Mutations in a nanobody designed against UPF0178 protein EKK64_01225

The target was UPF0178 protein EKK64_01225 from Pseudomonadota.

Target sequence: MKIYIDADACPKPVKEVIFNIARKATHEIVFVTNQFINLPALPNIRLLQVANTLDAADDEIVKLVENGDLVISNDIPLASQAIEKGAEVITTSGKLFTAQNIKQQLAVRDLMTHLRDNLQITSHSKPFSSQDKRNFANAIQKWLSKKQYEYSTLTQVKKFNDGHDI

Starting nanobody, numbered sequentially: QVQLQESGGGLVQAGGSLRLSCAASGRLTEDTVTGWFRQAPGKEREFVAAITWSGSKTNYADSVKGRFTISRDNAKNTVYLQMNSLKPEDTAVYYCAAVDIRSRDGLDSYWGQGTQVTVSS

All structures and binding outcomes described here were computed, not measured.

1. The first variant carried G106S in CDR3, and predicted binding was essentially unaffected. Glycine had only grazed target Q105 and V108, whereas the serine hydroxyl hydrogen-bonded to Q105. The gain may have been offset by losses elsewhere, including the salt bridge from binder R104 to target D132. The starting design remained the parent.

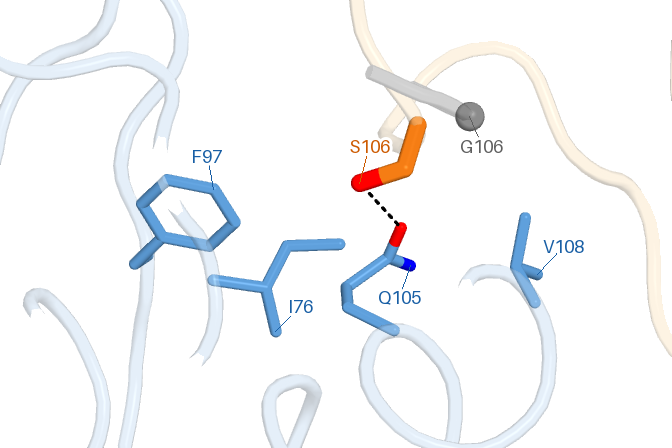
G106S beside target I76, F97, Q105 and V108, with the old side chain gray, the new one orange and target residues blue. Each close-up shows one of several predicted models, with close polar atoms joined by dashes; the text goes by what most predictions agree on, which may be fewer bonds.

2. Relative to the parent, N59D+I101L strengthened the predicted association. In CDR2, D59 hydrogen-bonded to target N118 instead of H114 and still packed against N118 and L119. In CDR3, L101 kept isoleucine's contact with target I121, reached M112 and formed a backbone hydrogen bond with H124. Leucine branches farther from the backbone and may have fitted this hydrophobic patch better, although neither mutation was isolated. Both were carried forward.

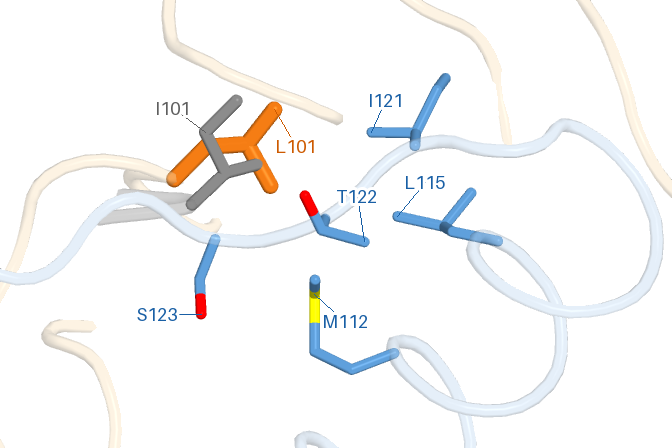
I101L near target M112, L115 and I121.

3. Evaluation of L107F+S109N, both in CDR3, suggested better binding. Leucine had rested on target V108 and M112, while the phenylalanine ring lay against T91, K95 and F97 on the target's strands, as well as N101 and Q105. The longer N109 packed against target V108, which serine had scarcely reached. Broader packing plausibly explained the gain, and the pair became part of the parent.

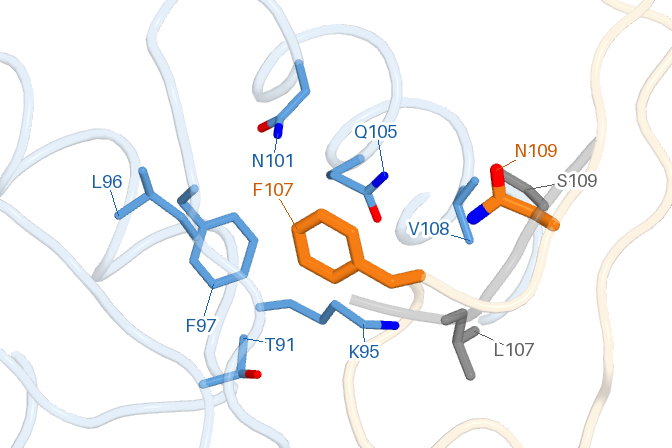
L107F+S109N near target T91, K95, F97, Q105 and V108, with the old binder laid onto the new pose.

4. In silico, D59N+G106D sharply lowered affinity. The parent's D59 had hydrogen-bonded to target H114 and N118, and G106 had lain close to Q105 and V108. The variant could not be placed reliably on the target, so there were no new contacts to explain the loss or assign it to either mutation. The parent was kept.

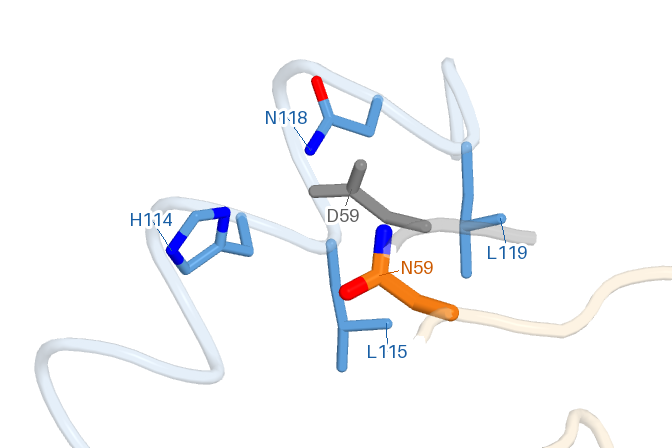
D59N beside target H114, L115, N118 and L119.

5. When G106T+D108S was examined in CDR3, predicted binding was diminished. T106 added packing against target I76 and V108 and a hydrogen bond to Q105. However, the salt bridge from D108 to target K126 disappeared, and serine found no stable partner. Binder D100 also lost its bridge to that lysine. The lost charge pairing may have outweighed threonine's gains, and the variant was dropped.

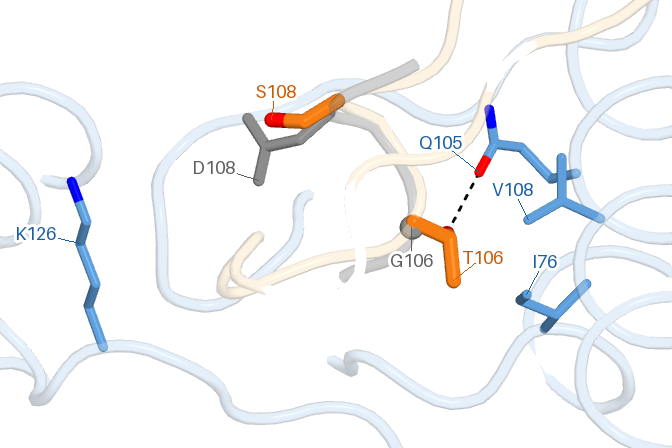
G106T+D108S with target I76, Q105, V108 and K126.

6. Compared with the parent, D105Y+F107T in CDR3 did not appreciably alter the predicted association. Y105 kept aspartate's contact with target N74 but not its hydrogen bond to T91, and the small T107 gave up most of phenylalanine's packing. New hydrogen bonds, from binder L101 to the target H124 backbone and from binder N109 to target Q105, may have compensated. The parent was unchanged.

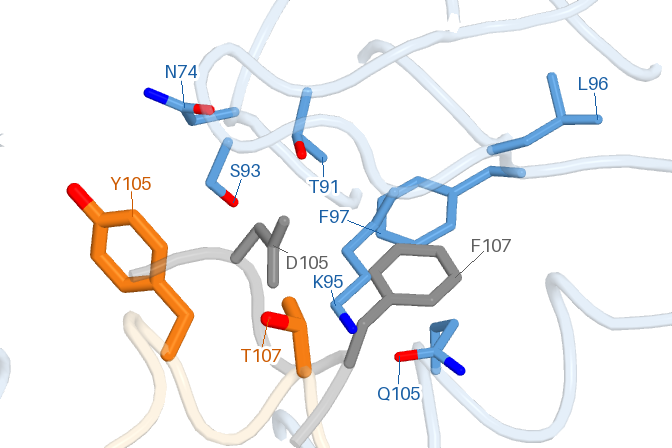
D105Y+F107T near target N74, T91, K95, F97 and Q105.

7. Assessment of T52Q+G106E suggested much poorer binding. In CDR2, Q52 packed against target I121, which threonine had hardly met. Unlike glycine, E106 packed against target M112 and formed a salt bridge with R116. These gains did not explain the outcome, though binder V33 and V99 both lost contact with target L111, perhaps reflecting a poorer fit along that helix. Neither mutation was kept.

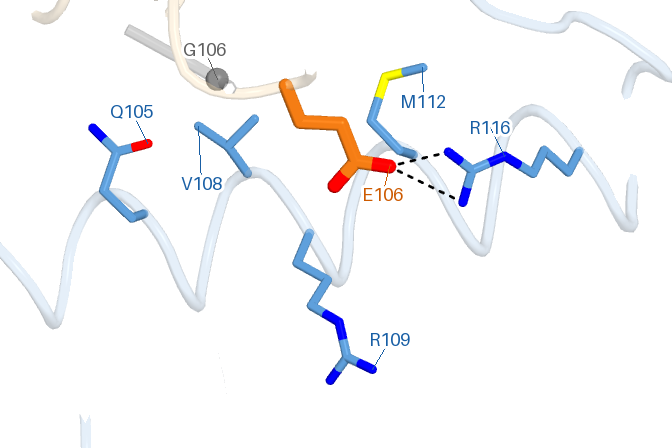
G106E near target V108, R109, M112 and R116.

8. D59N+R102K was expected to lower affinity greatly. N59 still packed against target N118 and L119 but lacked aspartate's hydrogen bonds to H114 and N118. In CDR3, K102 preserved arginine's backbone hydrogen bond with target K126 while losing contact with S125. Both variants that restored N59 had fared badly, suggesting that the carboxylate was the better acceptor here, though each carried a second mutation. The parent stood.

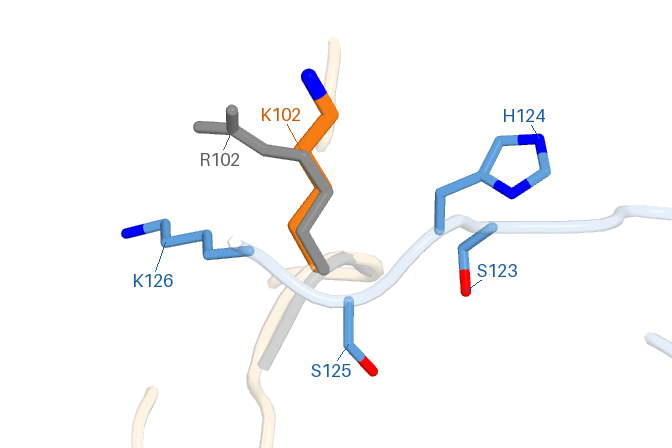
R102K alongside target S123, H124, S125 and K126.

9. D105N was examined alone, and it enhanced predicted binding. Aspartate had packed against target N74 and T91 and hydrogen-bonded to T91, whereas the neutral asparagine made only glancing contacts. The benefit was therefore probably indirect: binder L101 regained its backbone hydrogen bond with target H124, F107 reached target N74, and framework R45 met target A107. This variant became the parent.

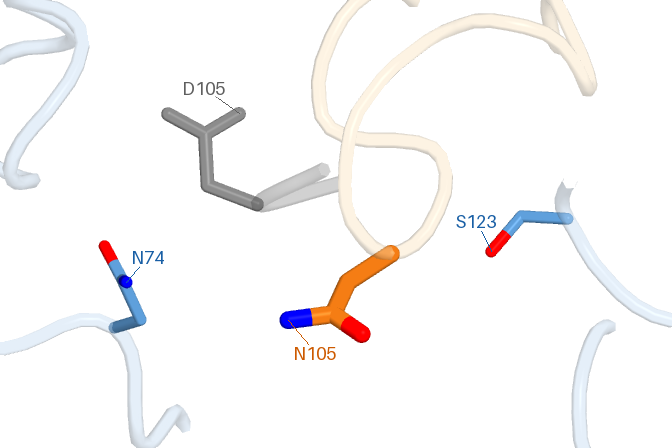
D105N near target N74 and S123, with the old binder laid onto the new pose.

10. Against this parent, V33Y+F107V weakened the predicted association. In CDR1, Y33 kept valine's contact with target L115 and added I121. V107 retained only target F97 from the N74, I76, T91 and F97 surface that phenylalanine had covered, and binder L101 lost its backbone bond to target H124. Valine may have been too small for that surface, though a cost from tyrosine could not be excluded. The variant was discarded.

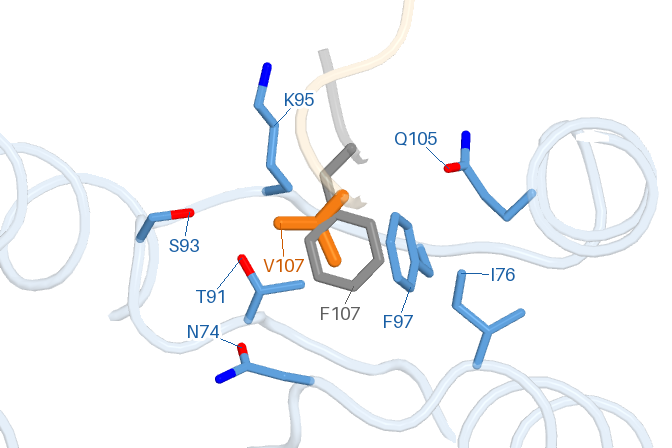
F107V facing target N74, I76, T91 and F97.

11. Evaluation of L101I+R102Y suggested poorer binding. I101 still packed against target M112 but lost I121 and the backbone bond to H124. Y102 removed a positive charge that had sat near target K126 and bonded to that residue's backbone. This apparently favorable exchange may not have made up for the loss of leucine's contacts. The parent was retained.

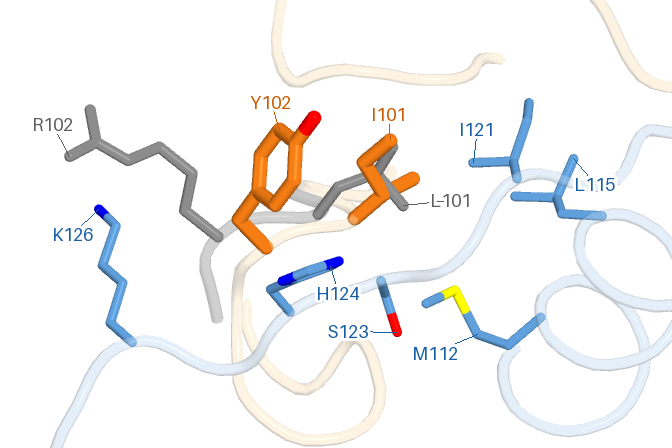
L101I+R102Y near target M112, I121, H124 and K126.

12. In silico, the single reversion N109S lowered affinity. Asparagine had hydrogen-bonded to target Q105 and packed against V108, whereas serine merely brushed V108. Binder F107 also lost contact with target N74. The position seemed to need a polar side chain long enough to reach the target helix, and N109 was kept.

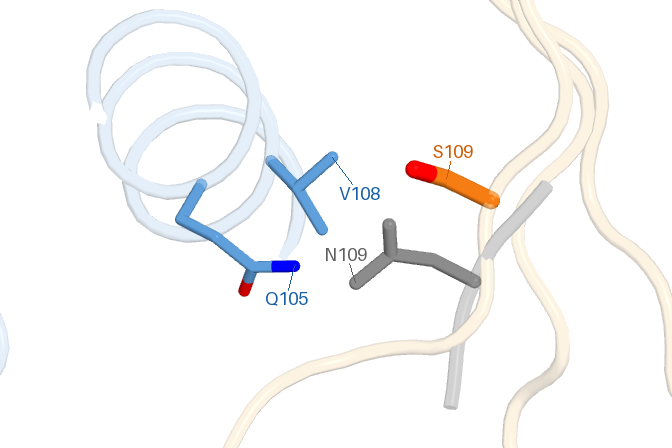
N109S beside target Q105 and V108.

13. The next variant carried L101I+N105S, and its predicted binding was diminished. I101 again lost target I121 and the H124 backbone bond, while S105, like asparagine, made only faint contacts. Binder D108 also lost a salt bridge with target K95. The recurring losses at position 101 suggested that leucine suited this site better than β-branched isoleucine. The parent stayed in place.

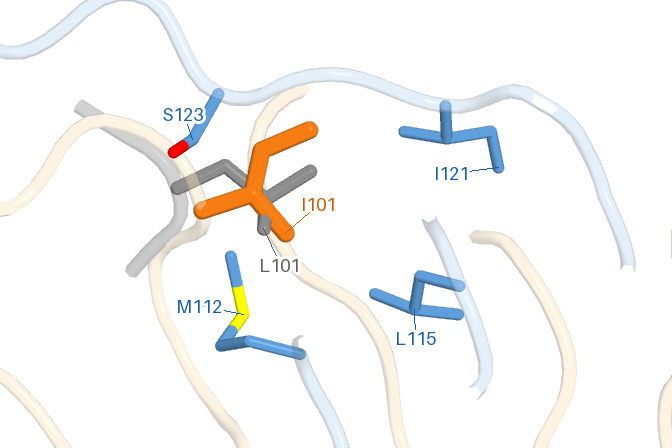
L101I with target M112, L115, I121 and S123.

14. Relative to the parent, E30D+R104L strengthened the predicted association. Position 30, in CDR1, made no persistent target contact in either form. In CDR3, arginine had hovered near target N74, K126 and F128, whereas leucine packed against N74. Replacing a flexible cation near a lysine with a compact nonpolar group was a plausible cause, but E30D could have acted indirectly. Both were carried forward.

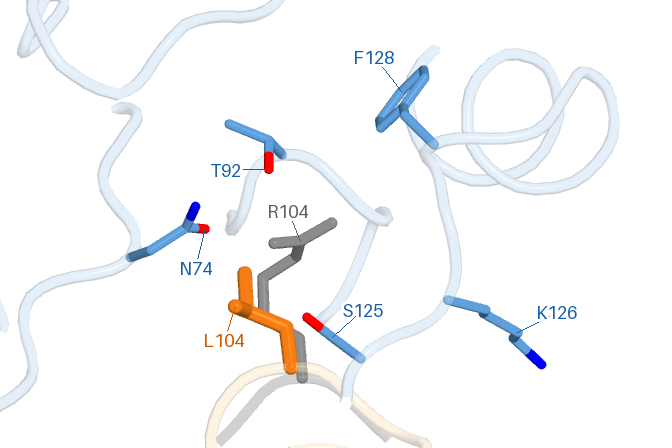
R104L near target N74, K126 and F128.

15. Assessment of L101Y+N109Y suggested far poorer binding. In the parent, L101 had engaged target M112 and H124, and N109 had engaged target Q105 and V108. No dependable pose emerged for the variant. A bulky ring might have crowded either site, but no contacts were available to show this. Neither mutation was adopted.

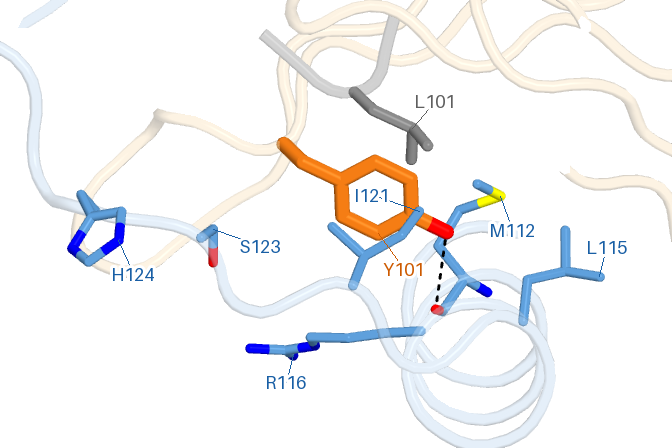
L101Y among target M112, L115, I121 and H124.

16. F107I alone was expected to lower affinity substantially. Isoleucine kept target T91 and F97 but lost N74 and I76, despite small gains elsewhere in CDR3. Hydrophobicity alone thus seemed insufficient, and in this parent the reach of the flat ring probably mattered. F107 was retained.

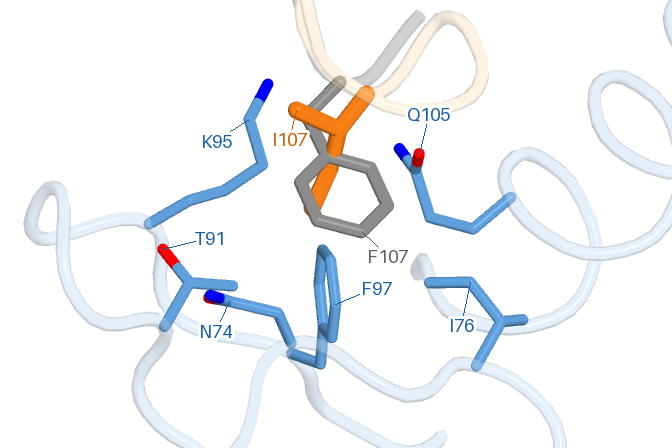
F107I facing target N74, I76, T91 and F97.

17. When L104Q+D108W was examined, predicted binding was greatly diminished. The polar Q104 gave up leucine's packing against target N74 and only skimmed nearby residues. W108 lost aspartate's salt bridge with target K95 and scarcely met S93. Either loss could have contributed, and the parent was kept.

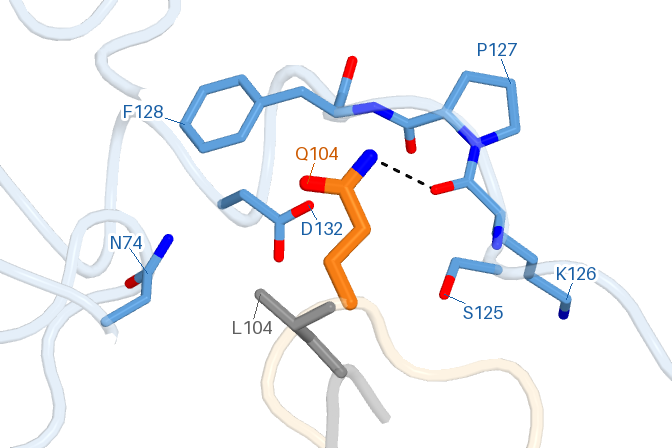
L104Q near target N74, K126, F128 and D132.

The best design overall was variant 14, which combined E30D+N59D+I101L+R104L+D105N+L107F+S109N. It had a confidently modelled interface and was predicted to bind far better than the starting nanobody.

Final sequence: QVQLQESGGGLVQAGGSLRLSCAASGRLTDDTVTGWFRQAPGKEREFVAAITWSGSKTDYADSVKGRFTISRDNAKNTVYLQMNSLKPEDTAVYYCAAVDLRSLNGFDNYWGQGTQVTVSS

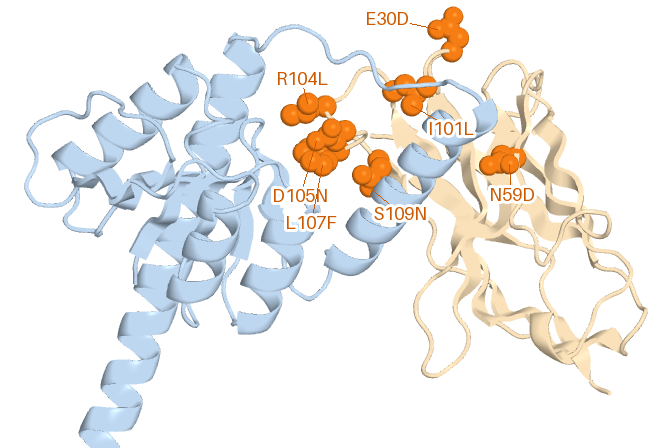
The final complex, with the target pale blue, the binder pale orange and side chains that differ from the start as orange spheres.

The predictions favored a binder that covered the target's helical face from Q104 to L119 with nonpolar side chains, supplied here by V33, V99 and framework F37, F47 and W111. At one end, binder K57 and D59 held target H114, N118 and L119 through hydrogen bonds and packing, with aspartate apparently preferred to asparagine at 59.

In CDR3, the clearest predicted preferences came from single mutations: phenylalanine over isoleucine at 107, spanning target N74, I76, T91 and F97; asparagine over serine at 109, reaching target Q105 and V108; and asparagine over aspartate at 105. Paired mutations more tentatively favored leucine at 101 against target M112, leucine at 104 against target N74, and aspartate at 108 to pair with a target lysine.

The predictions argued against smaller side chains at binder 107, although threonine was tolerated alongside Y105 in an earlier parent. They also disfavored variants with an acidic residue at 106, isoleucine at 101, tyrosine at both 101 and 109, or no charge at 108. Added contacts did not by themselves improve predicted binding, particularly when existing packing or hydrogen bonds were lost.